# Side-chain replacements in a minibinder against a DUF1801 protein

A surface that mixes aromatic rings, hydroxyl groups and charges poses a chemical problem: a binder must cover the nonpolar parts without leaving buried polar groups unpaired. The strands and loops of this target, a DUF1801 domain-containing protein from the Terrabacteria group, presented such a surface.

Target sequence: MTKTILSSKSKSTQNTTSVKEFIASLDKQTLKDSKVLVEMMQGISGSKPKLWNVGTIGFDSYHYKYDSGREGDSFIIGFYPRKGKITVYMMDGTARYSELLAKLGRHTTTGYCVYIKHLGDVELPILEQIMQRSYENIKSQDGHINQILWKAEK

The starting design was a helical minibinder of 83 residues: SAERARLIREALDGREPAPIRGHGVPELLRDSGEADDLVERLQRRFERAFSEPSFEEQDAAFEEILRENRPEIEAEIRRLEAQ

Folding the sequences together gives this model.
Amino acid sequence: MTKTILSSKSKSTQNTTSVKEFIASLDKQTLKDSKVLVEMMQGISGSKPKLWNVGTIGFDSYHYKYDSGREGDSFIIGFYPRKGKITVYMMDGTARYSELLAKLGRHTTTGYCVYIKHLGDVELPILEQIMQRSYENIKSQDGHINQILWKAEK
Amino acid sequence: SAERARLIREALDGREPAPIRGHGVPELLRDSGEADDLVERLQRRFERAFSEPSFEEQDAAFEEILRENRPEIEAEIRRLEAQ
């Protein structure tokens, strides 16, 4: 029991305090881009970065509950750094940002994911505008994200 | 590699919404080269799941896809761990 508890706390604490170490393990370009994204998203959210599963760096969190009763927790904004493919998350969907995304620069999208090869391909002020709006939108929902539609209803 | 296998296992068992956990799994599997059919199927199904009109429907679709393909994904995890 004691050993297991210490291991859990150590792993959790190391994961939390190891965001900097995780980023340091990346290639130089992705490391540089990750530092820019951390500064941007920490500035938007006022929250420290936290390492979520699958190497995702998240800022702030919200509790969601679907109409079915299924519920859980998610970060509000965040990114997943990988060499040649950085994922930026817009938890309220990418469709509502189509006008700004058209001005973003080189990227692709799927659902609430925006894929960027490296930050040099995109306009950082545009990215920041999108992330600020997404953060504010999610925060204003107070966990009722099920009311946000990724596609327009007709 | 053992690192990729770990990441895939975390995607199967994580706490985040299923689309967040699962959307990167096909890319992580692609490095094996031995999972081309599985990778292509997952990519197609995830793409269709993202067409659902709400978060709940997308999440449910991703969960179903991960559950249905879990035995094959775990087999690839074990293969990656062996090499």
């Amino acid at each position: 029991m004691t050993k297991t508890i210490l291991s859990s706390k150590s792993k959790s604490t190391q994961n939390t305090t190891s965001v900097k170490e995780f980023i340091a393990s990346l290639d130089k370009q992705t490391l540089k881009d990750s530092k820019v994204l951390v500064e941007m998203m920490q500035g938007i959210s006022g929250s420290k970065p936290k390492l979520w599963n699958v190497g995702t760096i998240g800022f702030d969190s919200y509790h969601y509950k679907y109409d079915s009763g299924r519920e859980g927790d998610s970060f509000i904004i965040g990114f997943y750094p990988r060499k040649g493919k950085i994922t930026v998350y817009m938890m309220d969907g990418t469709a509502r940002y189509s006008e700004l995304l058209a001005k973003l620069g080189r990227h692709t999208t799927t659902g609430y994911c925006v894929y960027i090869k490296h930050l040099g391909d995109v306009e950082l002020p545009i990215l920041e505008q999108i992330m600020q709006r997404s953060y504010e939108n999610i925060k204003s929902q107070d966990g009722h994200i099920n009311q946000i539609l990724w596609k327009a209803e007709k | 590699s053992a690192e990729r296998a770990r990441l895939i296992r975390e995607a199967l068992d994580g706490r985040e919404p299923a689309p967040i956990r699962g959307h990167g799994v096909p890319e992580l599997l692609r490095d094996s080269g031995e999972a081309d059919d599985l990778v292509e199927r997952l990519q197609r199904r995830f793409e269709r799941a993202f067409s659902e009109p709400s978060f709940e429907e997308q999440d449910a679709a991703f969960e179903e896809i991960l559950r249905e393909n879990r035995p094959e994904i775990e087999a690839e995890i074990r293969r990656l761990e062996a090499q």

All structures were modelled, so every effect on binding is a prediction and not a measurement. Each variant was made from and compared with the working design, the best one up to that point.

## E27L, F55N and Q58N

Together, E27L, F55N and Q58N were predicted to be damaging. Binder E27 had formed salt bridges with target R82 and K85, while F55 lay against a largely nonpolar target patch including M91, Y112 and W150. Binder Q58 also met that tryptophan. The variant could not be placed reliably, so lost charge pairing and burial were only plausible causes.

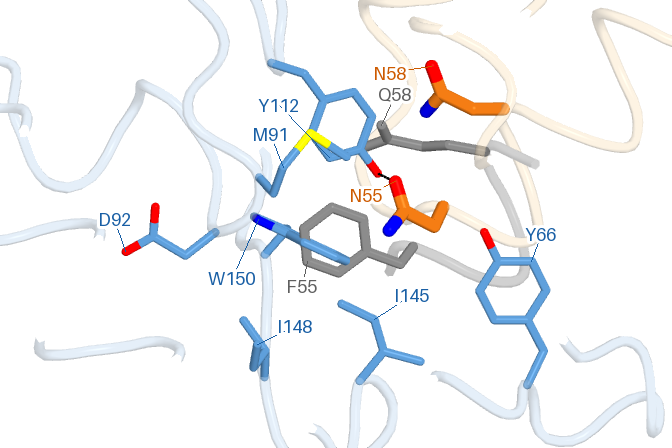
Binder F55N and Q58N near target M91, Y112 and W150, with old side chains gray, new ones orange and target residues blue. Each close-up shows one of several predicted models, with close polar atoms joined by dashes; only those that persist from model to model count as bonds in the text.

## E10Q, I20V and P26K

Computed binding went up with E10Q, I20V and P26K. In helix 1, Q10 settled against target V54, which E10 had only grazed. In helix 2, the smaller V20 kept target F75, Y89 and M91 but gave up Y112, and K26 brought a like charge near target K85. Improved packing may have outweighed that repulsion, although no replacement was tested alone. All three entered the working design.

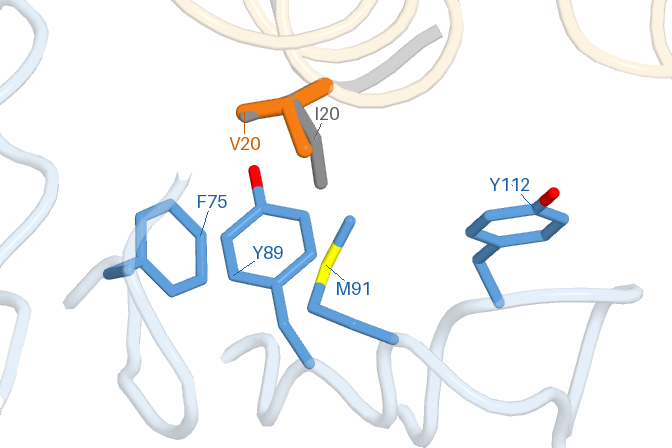
Binder I20V among target F75, Y89, M91 and Y112.

## E56T

The predicted effect of E56T, in helix 4, was negative. The glutamate had rested on target Y66 and hydrogen-bonded to the D67–S68 loop, despite the aspartate's like charge. Threonine made no lasting contact, probably because it was too short to reach.

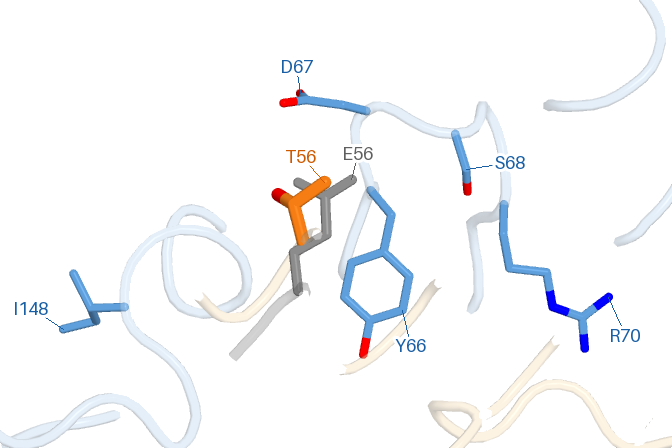
Binder E56T beside target Y66, D67 and S68.

## L7F, A11V and E56R

Combining L7F, A11V and E56R sent computed binding sharply down. Binder L7 had leaned on target V54, and A11 had brushed target N53, so larger residues might have crowded helix 1. Arginine might also have disrupted the hydrogen bonds of binder E56. Without a dependable model of the complex, neither explanation could be checked.

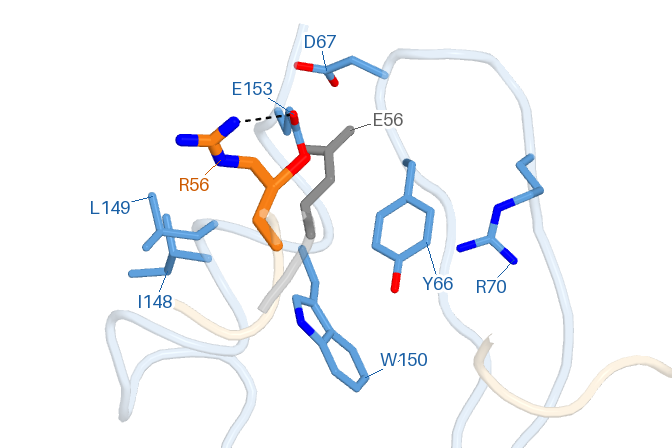
Binder E56R with target Y66, D67, R70 and W150.

## E3R, R21F and F55M

The variant carrying E3R, R21F and F55M had a negative predicted effect. Binder positions 3 and 21 went from no stable contact to marginal ones. M55 met target Y66, I145 and W150 in place of Y112. The binder also shifted, and its V20 lost target Y89, suggesting a cost beyond the replaced positions.

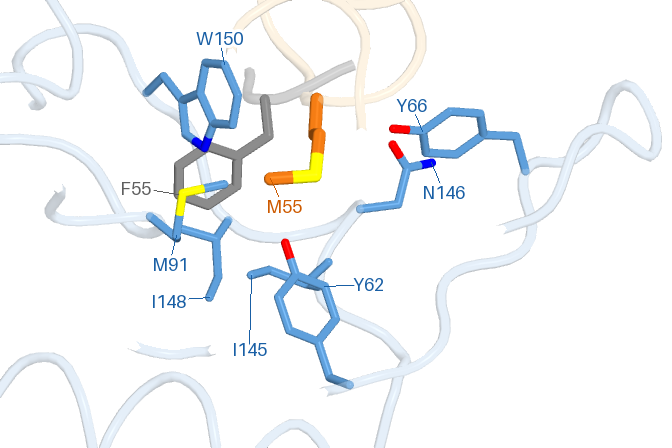
Binder F55M near target Y66, I145 and W150.

## D31R, A60L and E63D

Computed binding fell with D31R, A60L and E63D. Reversing the charge at binder position 31 removed a salt bridge to target R82. This seemed the likeliest cause, since binder positions 60 and 63 only skimmed target R70 before and after.

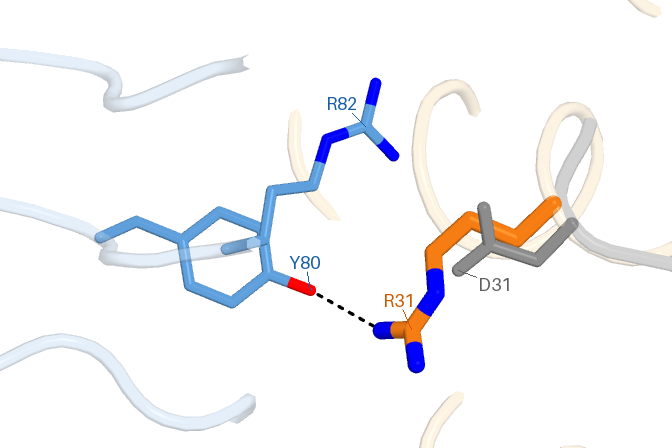
Binder D31R beside target Y80 and R82.

## A11R, E16M and Q58N

A11R, E16M and Q58N were jointly predicted to be damaging. Binder R11 gained hydrogen bonds to target T56 and the V54 backbone. However, M16, in a binder loop, lost glutamate's bond to the target N53 backbone, and N58 exchanged a bond to target Y112 for packing against W150. The new contacts apparently did not repay those surrendered.

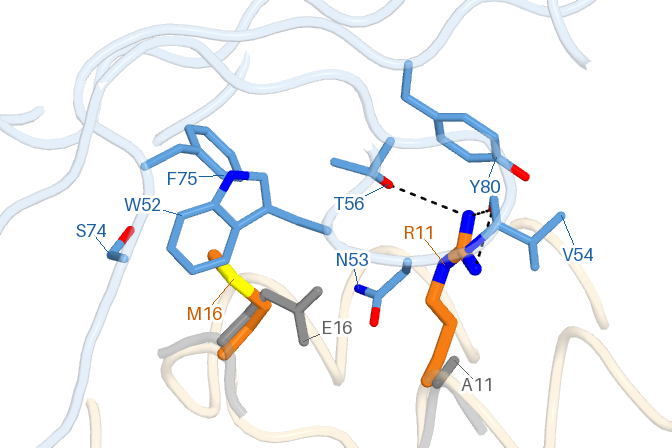
Binder E16M and A11R near target W52, N53, V54 and T56.

## F55E

On its own, F55E lowered computed binding. The phenylalanine had lain against target Y112, whereas glutamate turned to target Y66 and N146, hydrogen-bonding to the former. Binder H23 also lost its bond to target Y115. A carboxylate is costly to strip of water and was probably a poor substitute for a ring here.

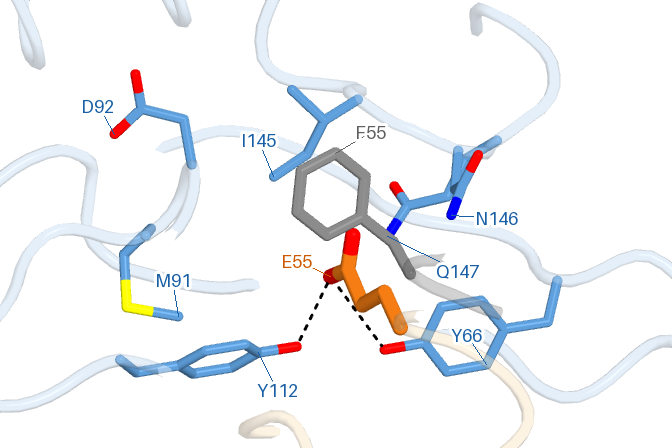
Binder F55E among target Y66, Y112 and N146.

## A11S, R15Y and L28W

The predicted effect of A11S, R15Y and L28W was strongly negative. Binder R15 had paired with target D73, while A11 and L28 had scarcely reached target N53 and Y80, respectively. No reliable bound arrangement emerged; the bulky new rings may have been hard to accommodate.

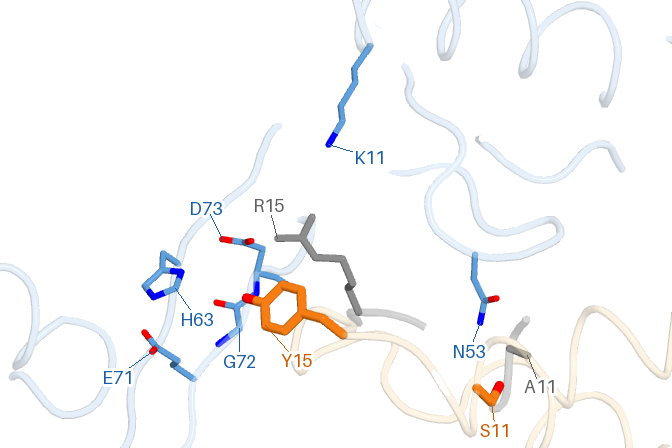
Binder R15Y and A11S, overlaid on the working design's pose, near target K11, N53 and D73.

## Q10N, R15K and R30T

Q10N, R15K and R30T were predicted to be tolerated, with essentially no change. Binder N10 lost the packing against target V54, and K15 lost the salt bridge to target D73, but T30 removed a positive charge near target K85. These effects may have cancelled or each been small. The replacements were not retained.

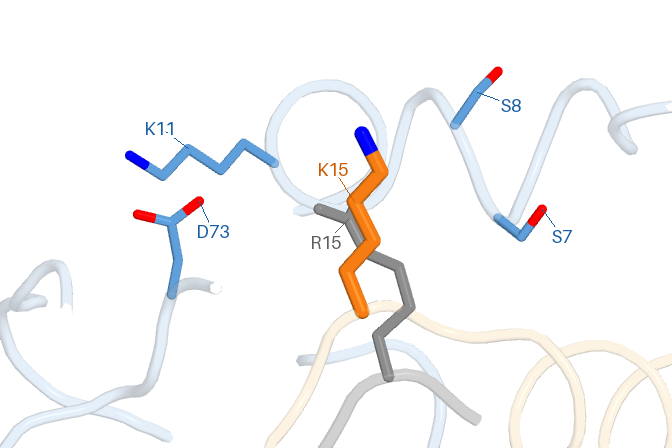
Binder R15K near target K11 and D73.

## D31W

Computed binding went down with D31W. The aspartate's salt bridge to target R82 disappeared, and tryptophan found no steady partner. As an isolated replacement, it supported the inference that this helix 2 position was useful for its negative charge.

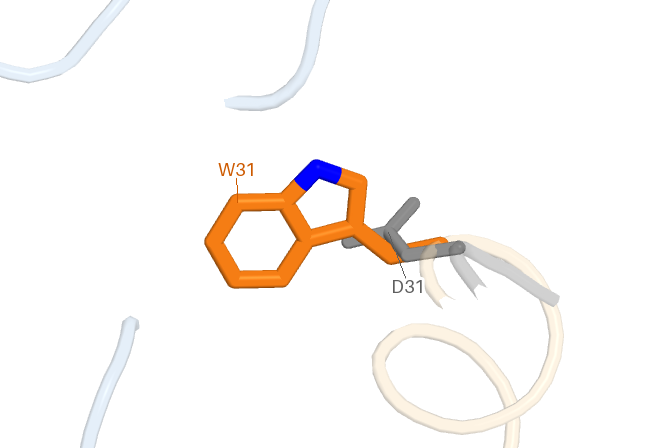
Binder D31W, with the old binder overlaid on the new pose and no target residue close enough to draw.

## H23N

H23N was predicted to be strongly advantageous. In helix 2, histidine had hydrogen-bonded to target T87 and Y115. Asparagine bonded to target Y89 and Y115 and nestled against both rings and C113. Elsewhere, binder F50 gained packing and a backbone hydrogen bond with target W150. The compact amide, both donor and acceptor, may have suited the tyrosine hydroxyls and let the binder seat better. This variant became the working design.

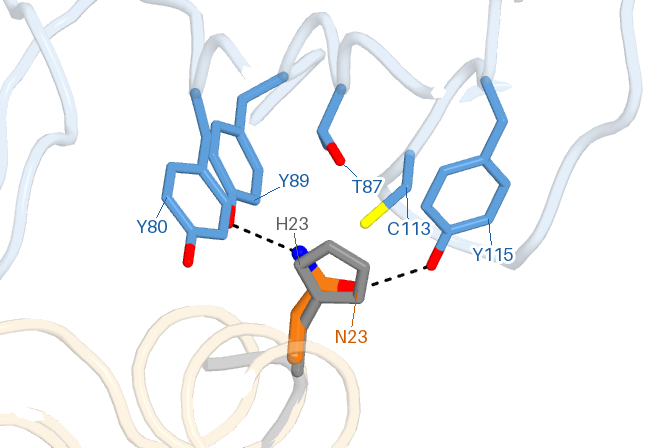
Binder H23N among target T87, Y89, C113 and Y115.

## E27L

Tested alone, E27L had a negative predicted effect. Leucine still touched target R82 and K85 and added Y80, but could not form glutamate's salt bridges. Charge therefore appeared to matter more than nonpolar contact at this basic patch.

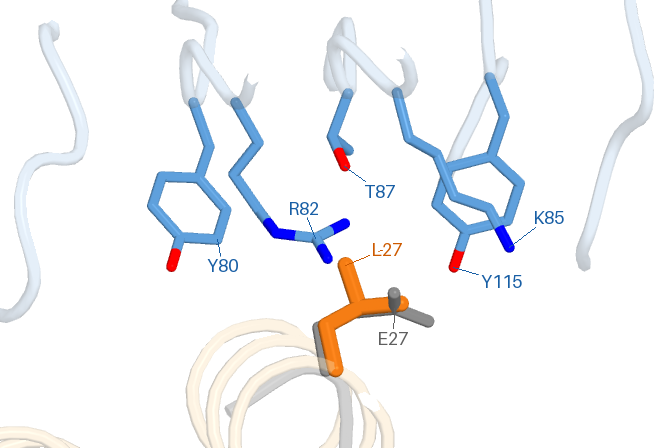
Binder E27L beside target Y80, R82 and K85.

## G24Q, F50E and E63D

With G24Q, F50E and E63D, computed binding rose. Where glycine had offered little, binder Q24 reached target V54 and hydrogen-bonded to T56 and the N53 backbone. In helix 3, E50 gave up packing against target T110 and Y112, kept W150 and bonded to the G111 backbone. Binder D63 gained a salt bridge to target R70. The added polar pairings plausibly helped, though their shares could not be separated, and all three replacements were carried forward.

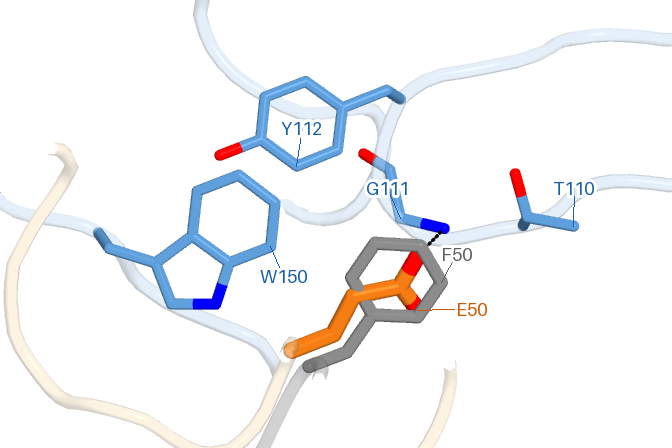
Binder F50E with target T110, G111, Y112 and W150.

## V20S, E50K and E56V

V20S, E50K and E56V were predicted to be severely damaging. No trustworthy complex was obtained, leaving only the former contacts as a guide. Serine would put a hydroxyl against target F75, Y89 and M91, while lysine and valine displaced glutamates that had hydrogen-bonded to target G111 and S68, respectively.

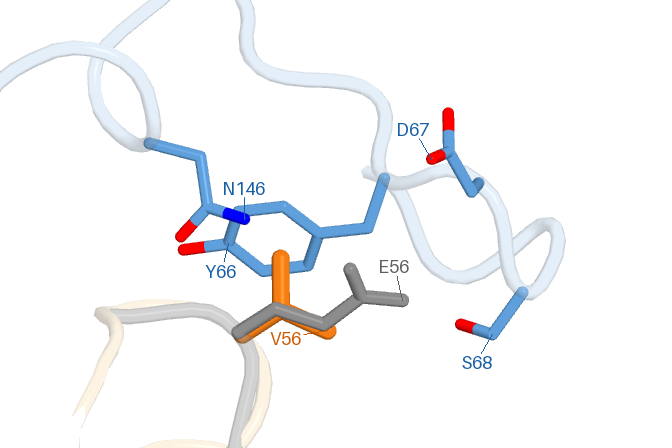
Binder E56V, overlaid on the working design's pose, near target Y66, D67, S68 and N146.

## R15A, K26R and D63M

Computed binding stayed about level after R15A, K26R and D63M. Binder position 15 was by then peripheral, and R26 preserved lysine's hydrogen bond to target Y115. M63 lay against target R70 in place of the salt bridge, suggesting that this pairing was dispensable here. The working design was left unchanged.

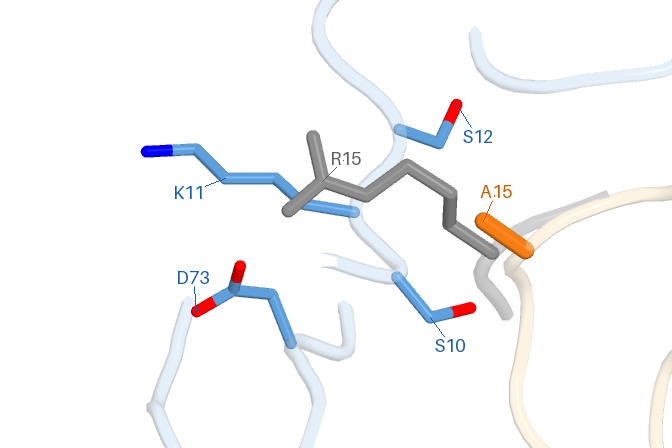
Binder R15A near target K11 and D73.

## P19Q, V20Y and E56L

A large drop in computed binding followed P19Q, V20Y and E56L. Binder P19 had rested on target Y112, and V20 had fitted against target F75, Y89 and M91, where tyrosine may have been too large. Leucine could not reproduce the side-chain hydrogen bonding of binder E56. These remained inferences, because the variant's placement was uncertain.

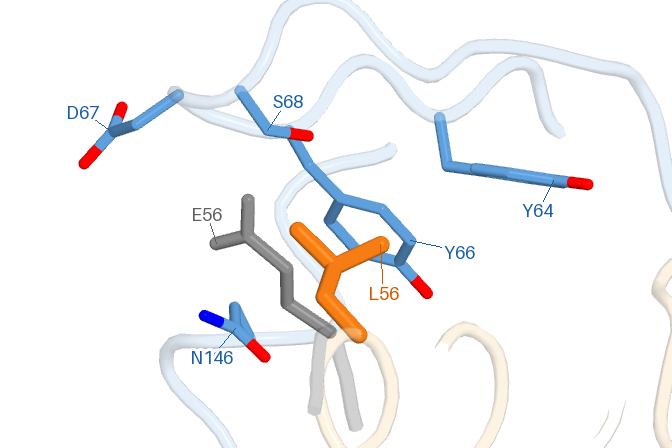
Binder E56L, overlaid on the working design's pose, beside target Y66, D67 and S68.

## The resulting design and the site's preferences

The best design overall carried E10Q, I20V, H23N, G24Q, P26K, F50E and E63D, and was predicted to bind far better than the start, through a confidently modelled interface.

Its sequence was: SAERARLIRQALDGREPAPVRGNQVKELLRDSGEADDLVERLQRRFERAESEPSFEEQDAAFDEILRENRPEIEAEIRRLEAQ

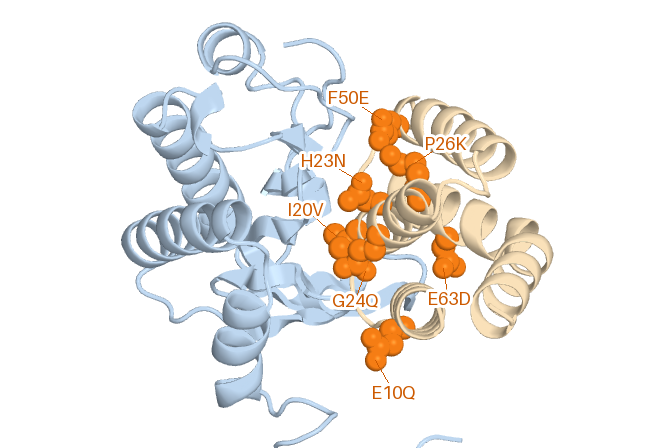
The whole final complex, with the target pale blue, the binder pale orange and side chains that differ from the start as orange spheres.

The predictions favored a binder whose helix 2 matched the target's strands: a compact hydrophobic residue at position 20, asparagine at 23 for target Y89 and Y115, and acids at 27 and 31 for the basic patch around target R82. In helix 4, they favored phenylalanine at 55 against target Y112 and its nonpolar neighbors, and glutamate at 56 to reach the target loop at S68. Binder Q24 and E50 added hydrogen bonds to the target backbone, though they were favored only as part of a group. Binder positions 15 and 63 accepted some variation.

The predictions argued against removing the acids at binder positions 27 and 31, placing an acid at 55 or shortening the side chain at 56. Less directly, they disfavored polar or bulky residues at 20.